# Mutating a nanobody against a deaminase-reductase domain

The target was a bacterial bifunctional deaminase-reductase C-terminal domain-containing protein from Candidatus Paceibacterota.

Target sequence: MVLSADGRTTKGDDPNIYTWTSQEDQDHFFSFIAQNNLIIMGRKTYFAAADKIRLSPERKRVVLTKNPELYIDLAVEGQLDFSSEQPAELVRRLTAEGYTTALLVGGGTVNWHFLQSGLINELLLTIEPQIFGAGQSLFAGPINSLKLELLEQKQLNDQGTMLMRYKVH

Starting nanobody, numbered sequentially: QVQLVETGGGLVQPGGSLRLSCTASGFTFSSYVMTWYRQAPGKQRELVAVIYKSGNYTNYTDSVRGRFTISRDNTKNMVYLQMNSLKPEDTAVYYCNVPQEDSWGQGTQVTVSS

Predicted structure:
């Protein structure tokens, strides 16, 4: 996930993350996507990124929505699935299909549901050196205090874009 | 607040043409995927066409492919559906939609009848 320095995933109400995210974050994100065969995302996140998404038979995307029936004609077998499953139910199904690892790419509501279900093992965060003051949160709900273990940190450019990887205990 | 207003519906004979328009306001139009859906009486809403933000990608349900063309004008905040070679089974209320925000217009009636 990519954040401003004040912890925002969007600049205010603007859904376009490509206007403020660094090229190094975008290059890292798409390289990481290419290394993963299962991606889970919310409906708003999917449609915000639709122009940048390339479907592949080697990678499945599951888009979470309350109304998957509206998107039947957009689905592509093995590549793009729309679902109303709760996190534990979805993980059980995908595990039965042979997936062992999933990349959760937001948004905040989906992230929050997976965190509350104990299904987030690691956080991979890019922090851009900007403050927005308003925008969406990484998790869109109340969270009890959690401690994280730092696994990796890396500066991605001279402007101070930072990559952080944390284990969730 | 997202607002969508469809126009251009009407009665047309089989084989005829109509052009639907959707005027969008209350959001940065060029940053959103736009769709047309339709709903015939007693049936579920079905996707008709989708157009991506720049207009460089479009797709259609099989039953309208080759007859309908979706387009957009990001300078006027408009999305269009050109419907050619209309058939009685195209009779429906047509809706403009912003899938990202789950926002719908009021719809415009298209009736194809001899």
């Amino acid at each position: 996930m990519v954040l401003s320095a004040d912890g925002r995933t969007t600049k205010g109400d603007d859904p376009n993350i490509y206007t403020w995210t660094s090229q190094e974050d975008q290059d890292h994100f798409f390289s990481f996507i290419a290394q993963n065969n299962l991606i889970i995302m919310g409906r708003k996140t999917y449609f915000a990124a639709a122009d940048k998404i390339r479907l592949s038979p080697e990678r499945k995307r599951v888009v979470l929505t309350k109304n998957p029936e509206l998107y039947i004609d957009l689905a592509v077998e093995g590549q793009l699935d729309f679902s109303s499953e709760q996190p534990a139910e979805l993980v059980r199904r995908l595990t039965a299909e042979g997936y062992t690892t999933a990349l959760l790419v937001g948004g905040g509501t989906v992230n929050w549901h997976f965190l509350q279900s104990g299904l987030i093992n690691e956080l991979l965060l890019t922090i851009e050196p900007q403050i927005f003051g308003a925008g969406q949160s990484l998790f869109a709900g109340p969270i009890n205090s959690l401690k994280l273990e730092l696994l990796e940190q890396k500066q991605l450019n001279d402007q101070g874009t930072m990559l952080m990887r944390y284990k969730v205990h | 607040q997202v607002q969508l207003v469809e126009t251009g519906g009407g009665l047309v004979q089989p084989g005829g043409s109509l052009r639907l328009s959707c005027t969008a306001s209350g959001f940065t139009f060029s940053s959103y995927v736009m769709t047309w859906y339709r709903q015939a009486p007693g049936k579920q809403r079905e996707l008709v066409a989708v157009i991506y933000k720049s207009g460089n990608y479009t797709n259609y349900t099989d039953s309208v492919r080759g007859r309908f063309t979706i387009s957009r004008d990001n300078t006027k905040n408009m999305v269009y559906l050109q419907m050619n070679s209309l058939k009685p089974e195209d009779t429906a209320v047509y809706y403009c939609n912003v899938p990202q925000e789950d926002s719908w217009g009021q719809g415009t009636q298209v009736t194809v009848s001899s």

All structures and binding outcomes here were computed rather than measured.

## 1. Thr28→Ile

The predicted binding verdict for Thr28→Ile in the binder was an improvement. In CDR1, threonine had made no lasting contact, whereas isoleucine grazed target Asp14. So light a touch hardly explained the gain, but Ile28 was carried forward.

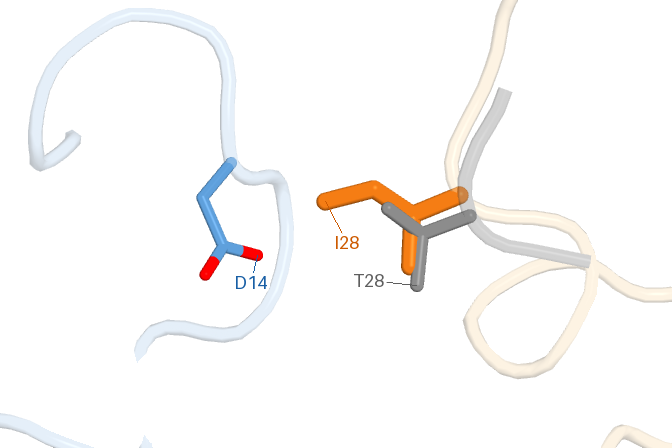
Thr28→Ile beside target Asp14, with the old side chain gray, the new one orange and target residues blue. Here and below, any dashes link polar atoms that lie close in one sampled model; only those that persist from model to model count as bonds in the text.

## 2. Lys53→Ser/Thr58→Leu/Gln100→Glu

Lys53→Ser/Thr58→Leu/Gln100→Glu was predicted to be highly unfavorable. The mutant could not be placed reliably on the target. CDR2's Lys53 and CDR3's Gln100 had both hydrogen-bonded to the backbone of target Ala48, while Thr58 had no steady partner. Neither serine's short reach nor glutamate's charge would readily preserve those bonds, though no single mutation could be blamed.

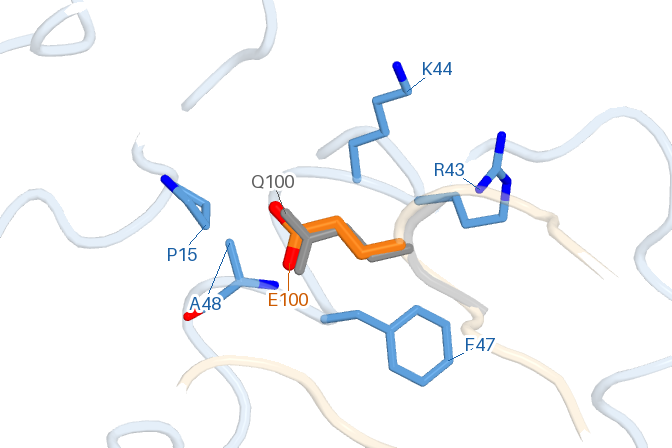
Gln100→Glu, superimposed on the earlier pose, near target Arg43, Lys44, Phe47 and Ala48.

## 3. Ile28→His/Tyr32→Phe

The computed verdict on Ile28→His/Tyr32→Phe was greatly reduced binding. Binder Tyr32 had rested against target Pro15, a common pairing of rings. Phenylalanine kept the ring and lacked only the hydroxyl, yet no dependable pose emerged, and the earlier contacts did not explain why.

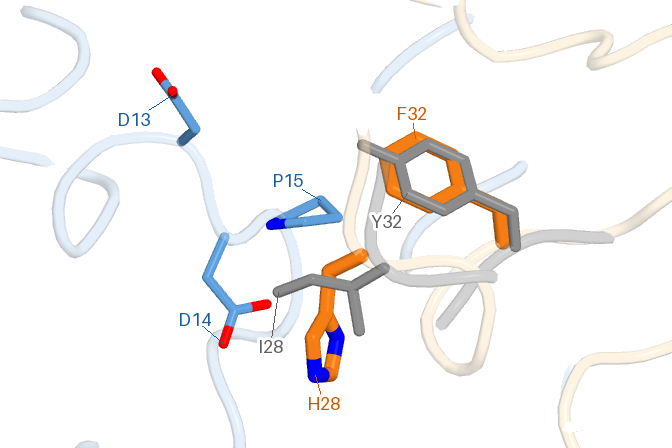
Ile28→His/Tyr32→Phe near target Asp13, Asp14 and Pro15.

## 4. Lys53→Glu/Pro99→Leu

With Lys53→Glu/Pro99→Leu, the binder was expected to grip far more loosely than the best design so far. Its placement became uncertain. Lys53 had lain against target Asp51, which might repel a glutamate. In CDR3, Pro99 had touched target Phe47 and bonded through its backbone to target Arg43, so losing its rigidity may also have mattered.

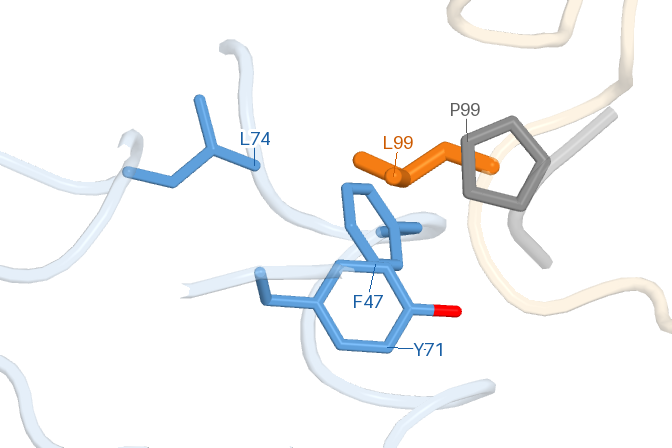
Pro99→Leu, superimposed on the earlier pose, near target Phe47, Tyr71 and Leu74.

## 5. Lys53→Tyr/Asp102→Leu

For Lys53→Tyr/Asp102→Leu, modelled binding worsened sharply. No convincing complex was found. Tyrosine may have been too bulky for the lysine's place beside target Ala48, while leucine removed a CDR3 negative charge that had just reached target Arg43 and Asn67.

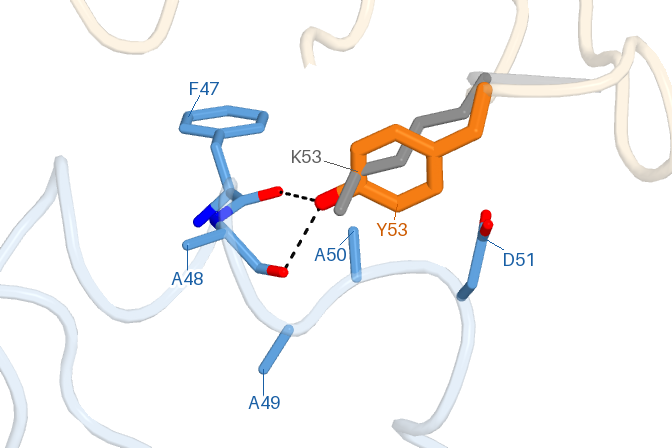
Lys53→Tyr near target Phe47, Ala48 and Asp51.

## 6. Ser31→Tyr

Ser31→Tyr was computed to be unfavorable against the target. The CDR1 serine had contacted target Pro15, and tyrosine covered Asp14 as well. The extra contact did not account for the decline, and Ser31 stayed.

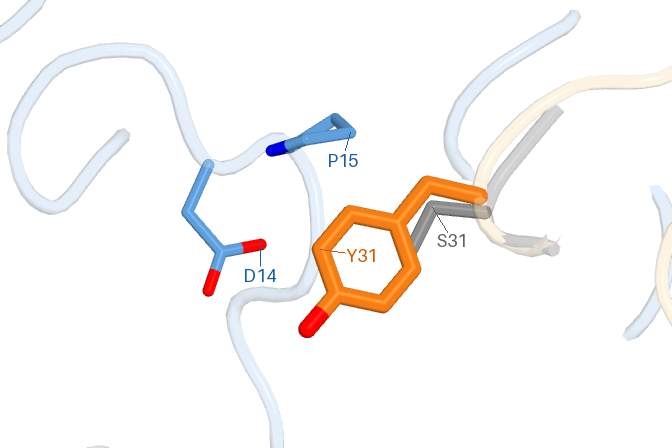
Ser31→Tyr beside target Asp14 and Pro15.

## 7. Val50→Ser/Lys53→Ile/Pro99→Leu

The verdict on Val50→Ser/Lys53→Ile/Pro99→Leu was much weaker predicted binding. Binder Val50 had brushed target Leu74, Lys53 had bonded to target Ala48, and Pro99 had met target Phe47. With both CDR2 and CDR3 altered and no trustworthy pose, the cause remained unresolved.

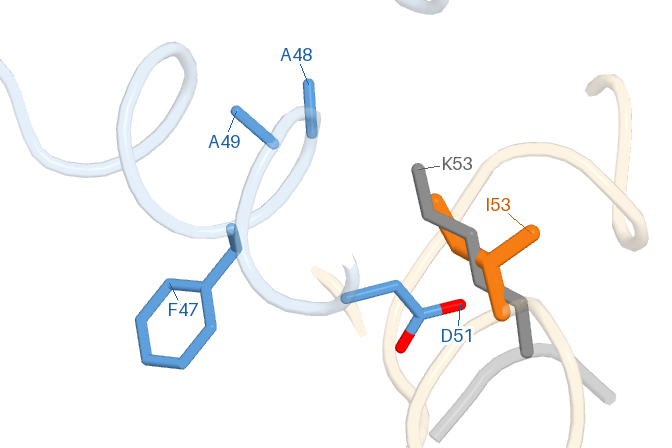
Lys53→Ile near target Phe47, Ala48 and Asp51.

## 8. Tyr32→Trp

Once Tyr32→Trp was made, the binder was predicted to hold the target far more loosely. A well-defined pose was lost through this mutation alone. The larger indole may not have fitted where tyrosine met target Pro15.

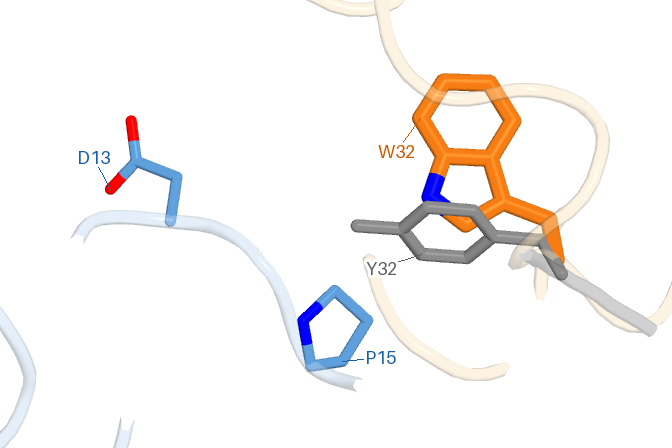
Tyr32→Trp near target Asp13 and Pro15.

## 9. Lys53→Ile/Asp102→Glu

The modelled verdict for Lys53→Ile/Asp102→Glu in the binder was improved binding. Aspartate had only skimmed target Arg43 and Asn67. Glutamate, one methylene longer, formed a salt bridge with Arg43 and hydrogen bonds to target Thr65, Asn67 and Tyr71.

Ile53 traded lysine's hydrogen bond to target Ala48 for nonpolar contact, and its backbone bonded to target Asp51. Binder Ser54 also gained bonds to Asp51, and binder Ser31 to target Asp14, although Gln100 lost its bond to Ala48. Glutamate's reach offered a plausible explanation, but the mutations were not separated. Both were kept.

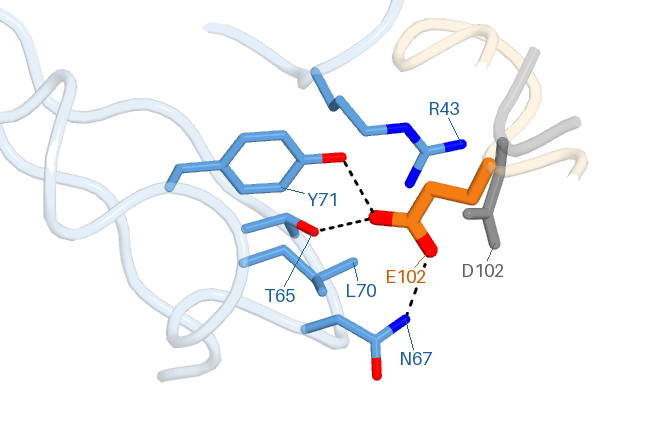
Asp102→Glu among target Arg43, Thr65, Asn67 and Tyr71.

## 10. Asn59→Thr/Pro99→Leu

Asn59→Thr/Pro99→Leu was unfavorable in the prediction. Binder residue 59 touched target Leu74 only lightly before and after. Leu99 retained proline's contacts with target Arg43 and Phe47 and added Tyr71. The contacts thus gave no reason for the loss, although a more flexible CDR3 was one possibility.

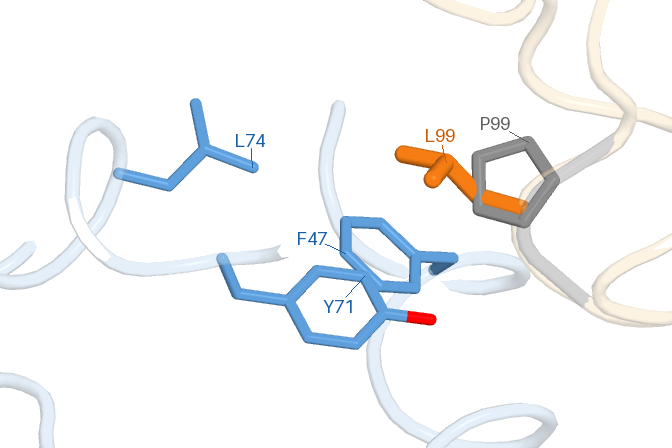
Pro99→Leu beside target Phe47, Tyr71 and Leu74.

## 11. Tyr32→Ile/Glu102→Leu

The verdict on Tyr32→Ile/Glu102→Leu was a large drop in expected binding. Ile32 lost tyrosine's contact with target Pro15. Leu102 still lay against target Arg43 but could form neither the salt bridge nor the hydrogen bonds. A new contact between binder Tyr52 and target Phe47 evidently did not compensate.

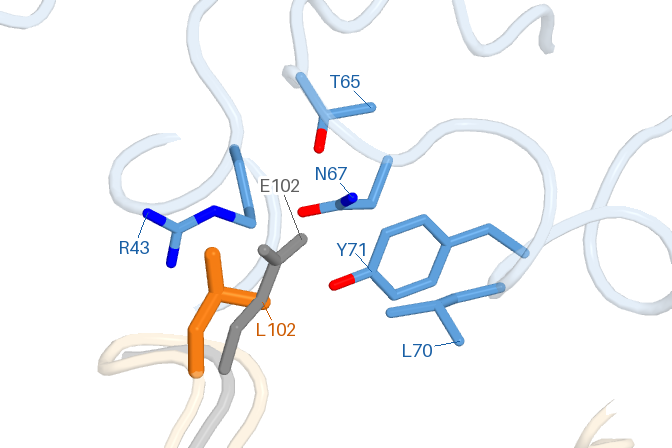
Glu102→Leu among target Arg43, Thr65, Asn67 and Tyr71.

## 12. Ser31→Arg/Tyr52→Glu/Pro99→Phe

Given Ser31→Arg/Tyr52→Glu/Pro99→Phe, the binder was predicted to grip much less tightly than the best design so far. It had no reliable orientation. The mutations replaced a serine bonded to target Asp14, put a charge where a ring had met target Ala50, and added bulk beside target Phe47. Any of these could have contributed.

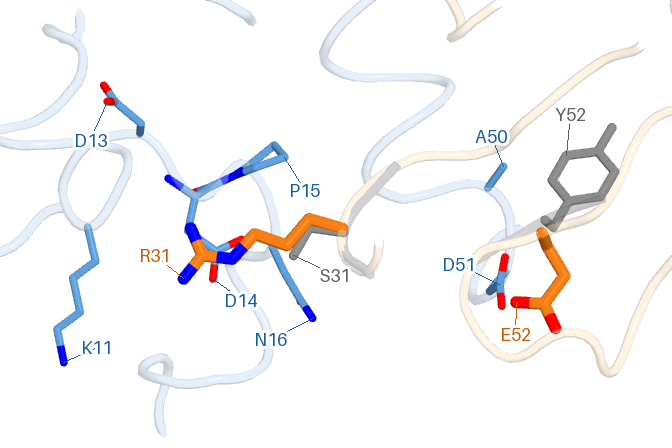
Ser31→Arg/Tyr52→Glu, superimposed on the earlier pose, near target Asp14, Pro15, Ala50 and Asp51.

## 13. Ile53→Tyr/Ser54→His/Pro99→Met

For Ile53→Tyr/Ser54→His/Pro99→Met, computed binding was far worse. The complex could not be modelled with confidence. Binder Ile53 and Ser54 had both hydrogen-bonded to target Asp51, and larger rings may have crowded that spot, though the loss of Pro99 confounded this reading.

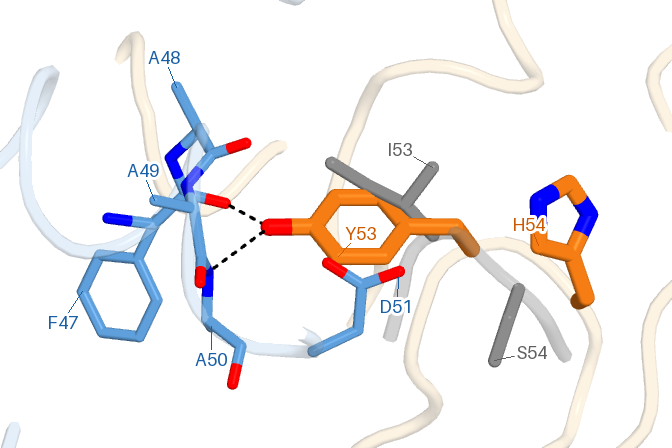
Ile53→Tyr/Ser54→His near target Ala48, Ala50 and Asp51.

## 14. Ser54→Lys/Pro99→Leu/Gln100→Arg

Ser54→Lys/Pro99→Leu/Gln100→Arg was modelled as strongly unfavorable. The mutant found no settled position. Lysine removed the hydroxyl that had bonded to target Asp51. Binder Pro99 and Gln100 had both engaged target Arg43 and Phe47, and an arginine there might have been repelled by target Arg43 and Lys44.

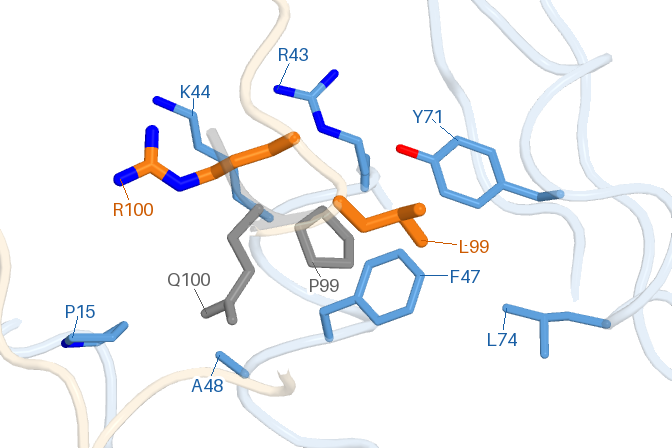
Pro99→Leu/Gln100→Arg, superimposed on the earlier pose, near target Arg43, Lys44 and Phe47.

## 15. Ser31→Tyr/Asn56→Ser/Tyr57→Asn

The predicted verdict on Ser31→Tyr/Asn56→Ser/Tyr57→Asn was improved binding. Tyr31 gave up serine's hydrogen bond but lay against target Asp14 and Pro15, while binder Ile28 lost touch with Asp14. In CDR2, residue 56 remained without a steady partner. Tyr57 had touched target Asp51 and bonded to target Arg54, whereas Asn57 bonded directly to Asp51. Binder Tyr52 also gained contact with target Phe47.

Because Ser31→Tyr alone had been unfavorable earlier, the gain probably depended on the accompanying mutations or the changed background. All three were carried forward.

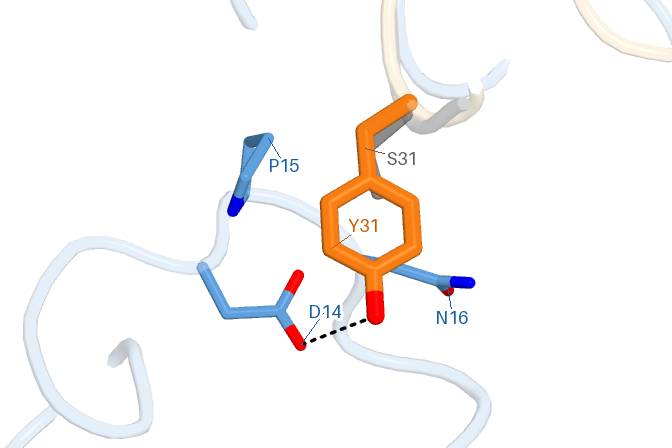
Ser31→Tyr beside target Asp14, Pro15 and Asn16.

## 16. Glu102→Ile

Once Glu102→Ile was made, the expected grip was looser than that of the best design so far. Isoleucine still touched target Arg43 but lost the salt bridge and the bonds to target Thr65, Asn67 and Tyr71. This single mutation suggested that the site rewarded a carboxylate over nonpolar bulk.

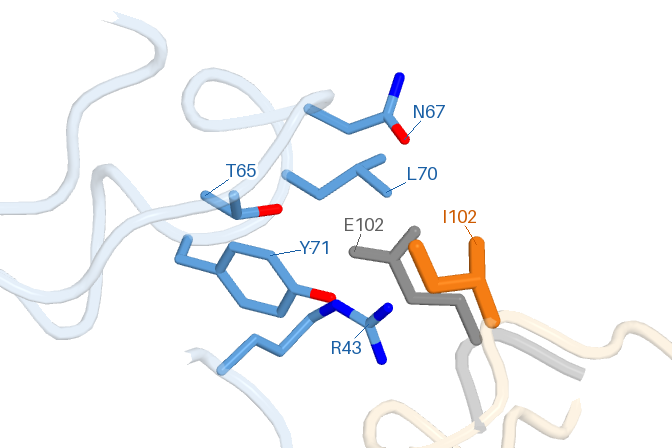
Glu102→Ile among target Arg43, Thr65, Asn67 and Tyr71.

## 17. Tyr52→Arg

For Tyr52→Arg in the binder, predicted binding fell steeply. Tyrosine had lain against target Phe47 and Ala50, and arginine kept only Ala50. Binder Ile53 also lost target Ala48, and Asn57 lost its bond to target Asp51, suggesting that the ring helped seat CDR2.

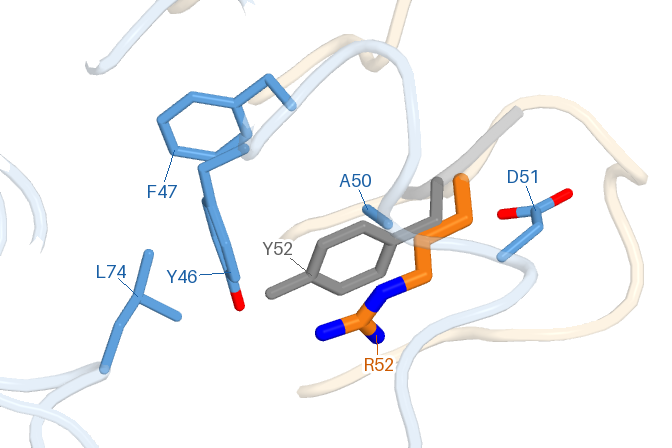
Tyr52→Arg near target Phe47, Ala50 and Asp51.

## 18. Tyr52→Glu

Tyr52→Glu was computed to be very unfavorable. The same contacts disappeared as with arginine, and glutamate sat near the like charge of target Asp51. Since both charges fared poorly, the missing aromatic ring was the likelier common cause.

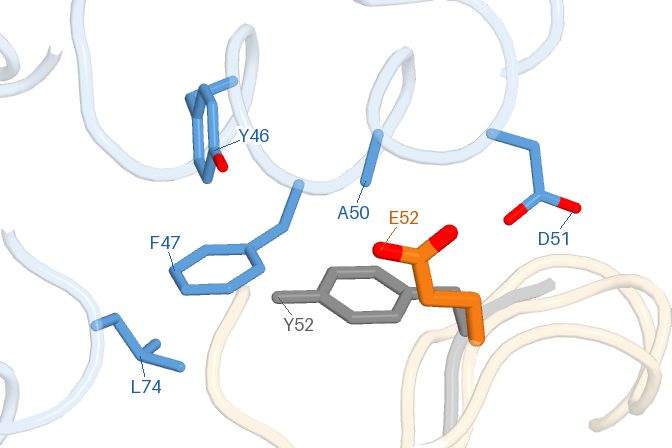
Tyr52→Glu near target Phe47, Ala50 and Asp51.

## The resulting design

Mutant 15 was the best overall, carrying Thr28→Ile/Ser31→Tyr/Lys53→Ile/Asn56→Ser/Tyr57→Asn/Asp102→Glu. It was predicted to bind far better than the starting nanobody, although its interface was modelled with only moderate confidence.

Final sequence: QVQLVETGGGLVQPGGSLRLSCTASGFIFSYYVMTWYRQAPGKQRELVAVIYISGSNTNYTDSVRGRFTISRDNTKNMVYLQMNSLKPEDTAVYYCNVPQEESWGQGTQVTVSS

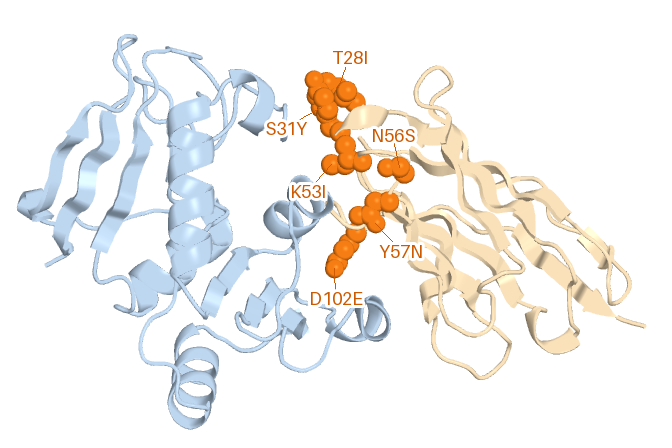
The final complex, with the target pale blue, the binder pale orange and the mutated side chains as orange spheres.

## What the predictions favored

The predictions favored an aromatic residue at binder position 52, against target Phe47 and Ala50, and a long acidic side chain at 102, reaching target Arg43, Thr65, Asn67 and Tyr71. At binder position 32 they preferred tyrosine to tryptophan. The best design also placed Ile53 against target Ala48 and the small polar Ser54 and Asn57 beside target Asp51, though these were never tested singly.

Binder Pro99 and Gln100 held target Arg43 through their backbones and touched Phe47. Every mutant replacing either was predicted to bind worse, always with other mutations present. Other contacts went unvaried: binder Val33 met target Phe47, Glu101 paired with target Lys44, and framework Tyr37, Leu47 and Trp104 covered the patch formed by target Leu70, Asp73 and Leu74.

The predictions argued against a charge at binder position 52, a nonpolar residue at 102 and, less directly, bulky rings at 53 and 54. Added contact alone, as at positions 31 and 99, did not ensure better predicted binding.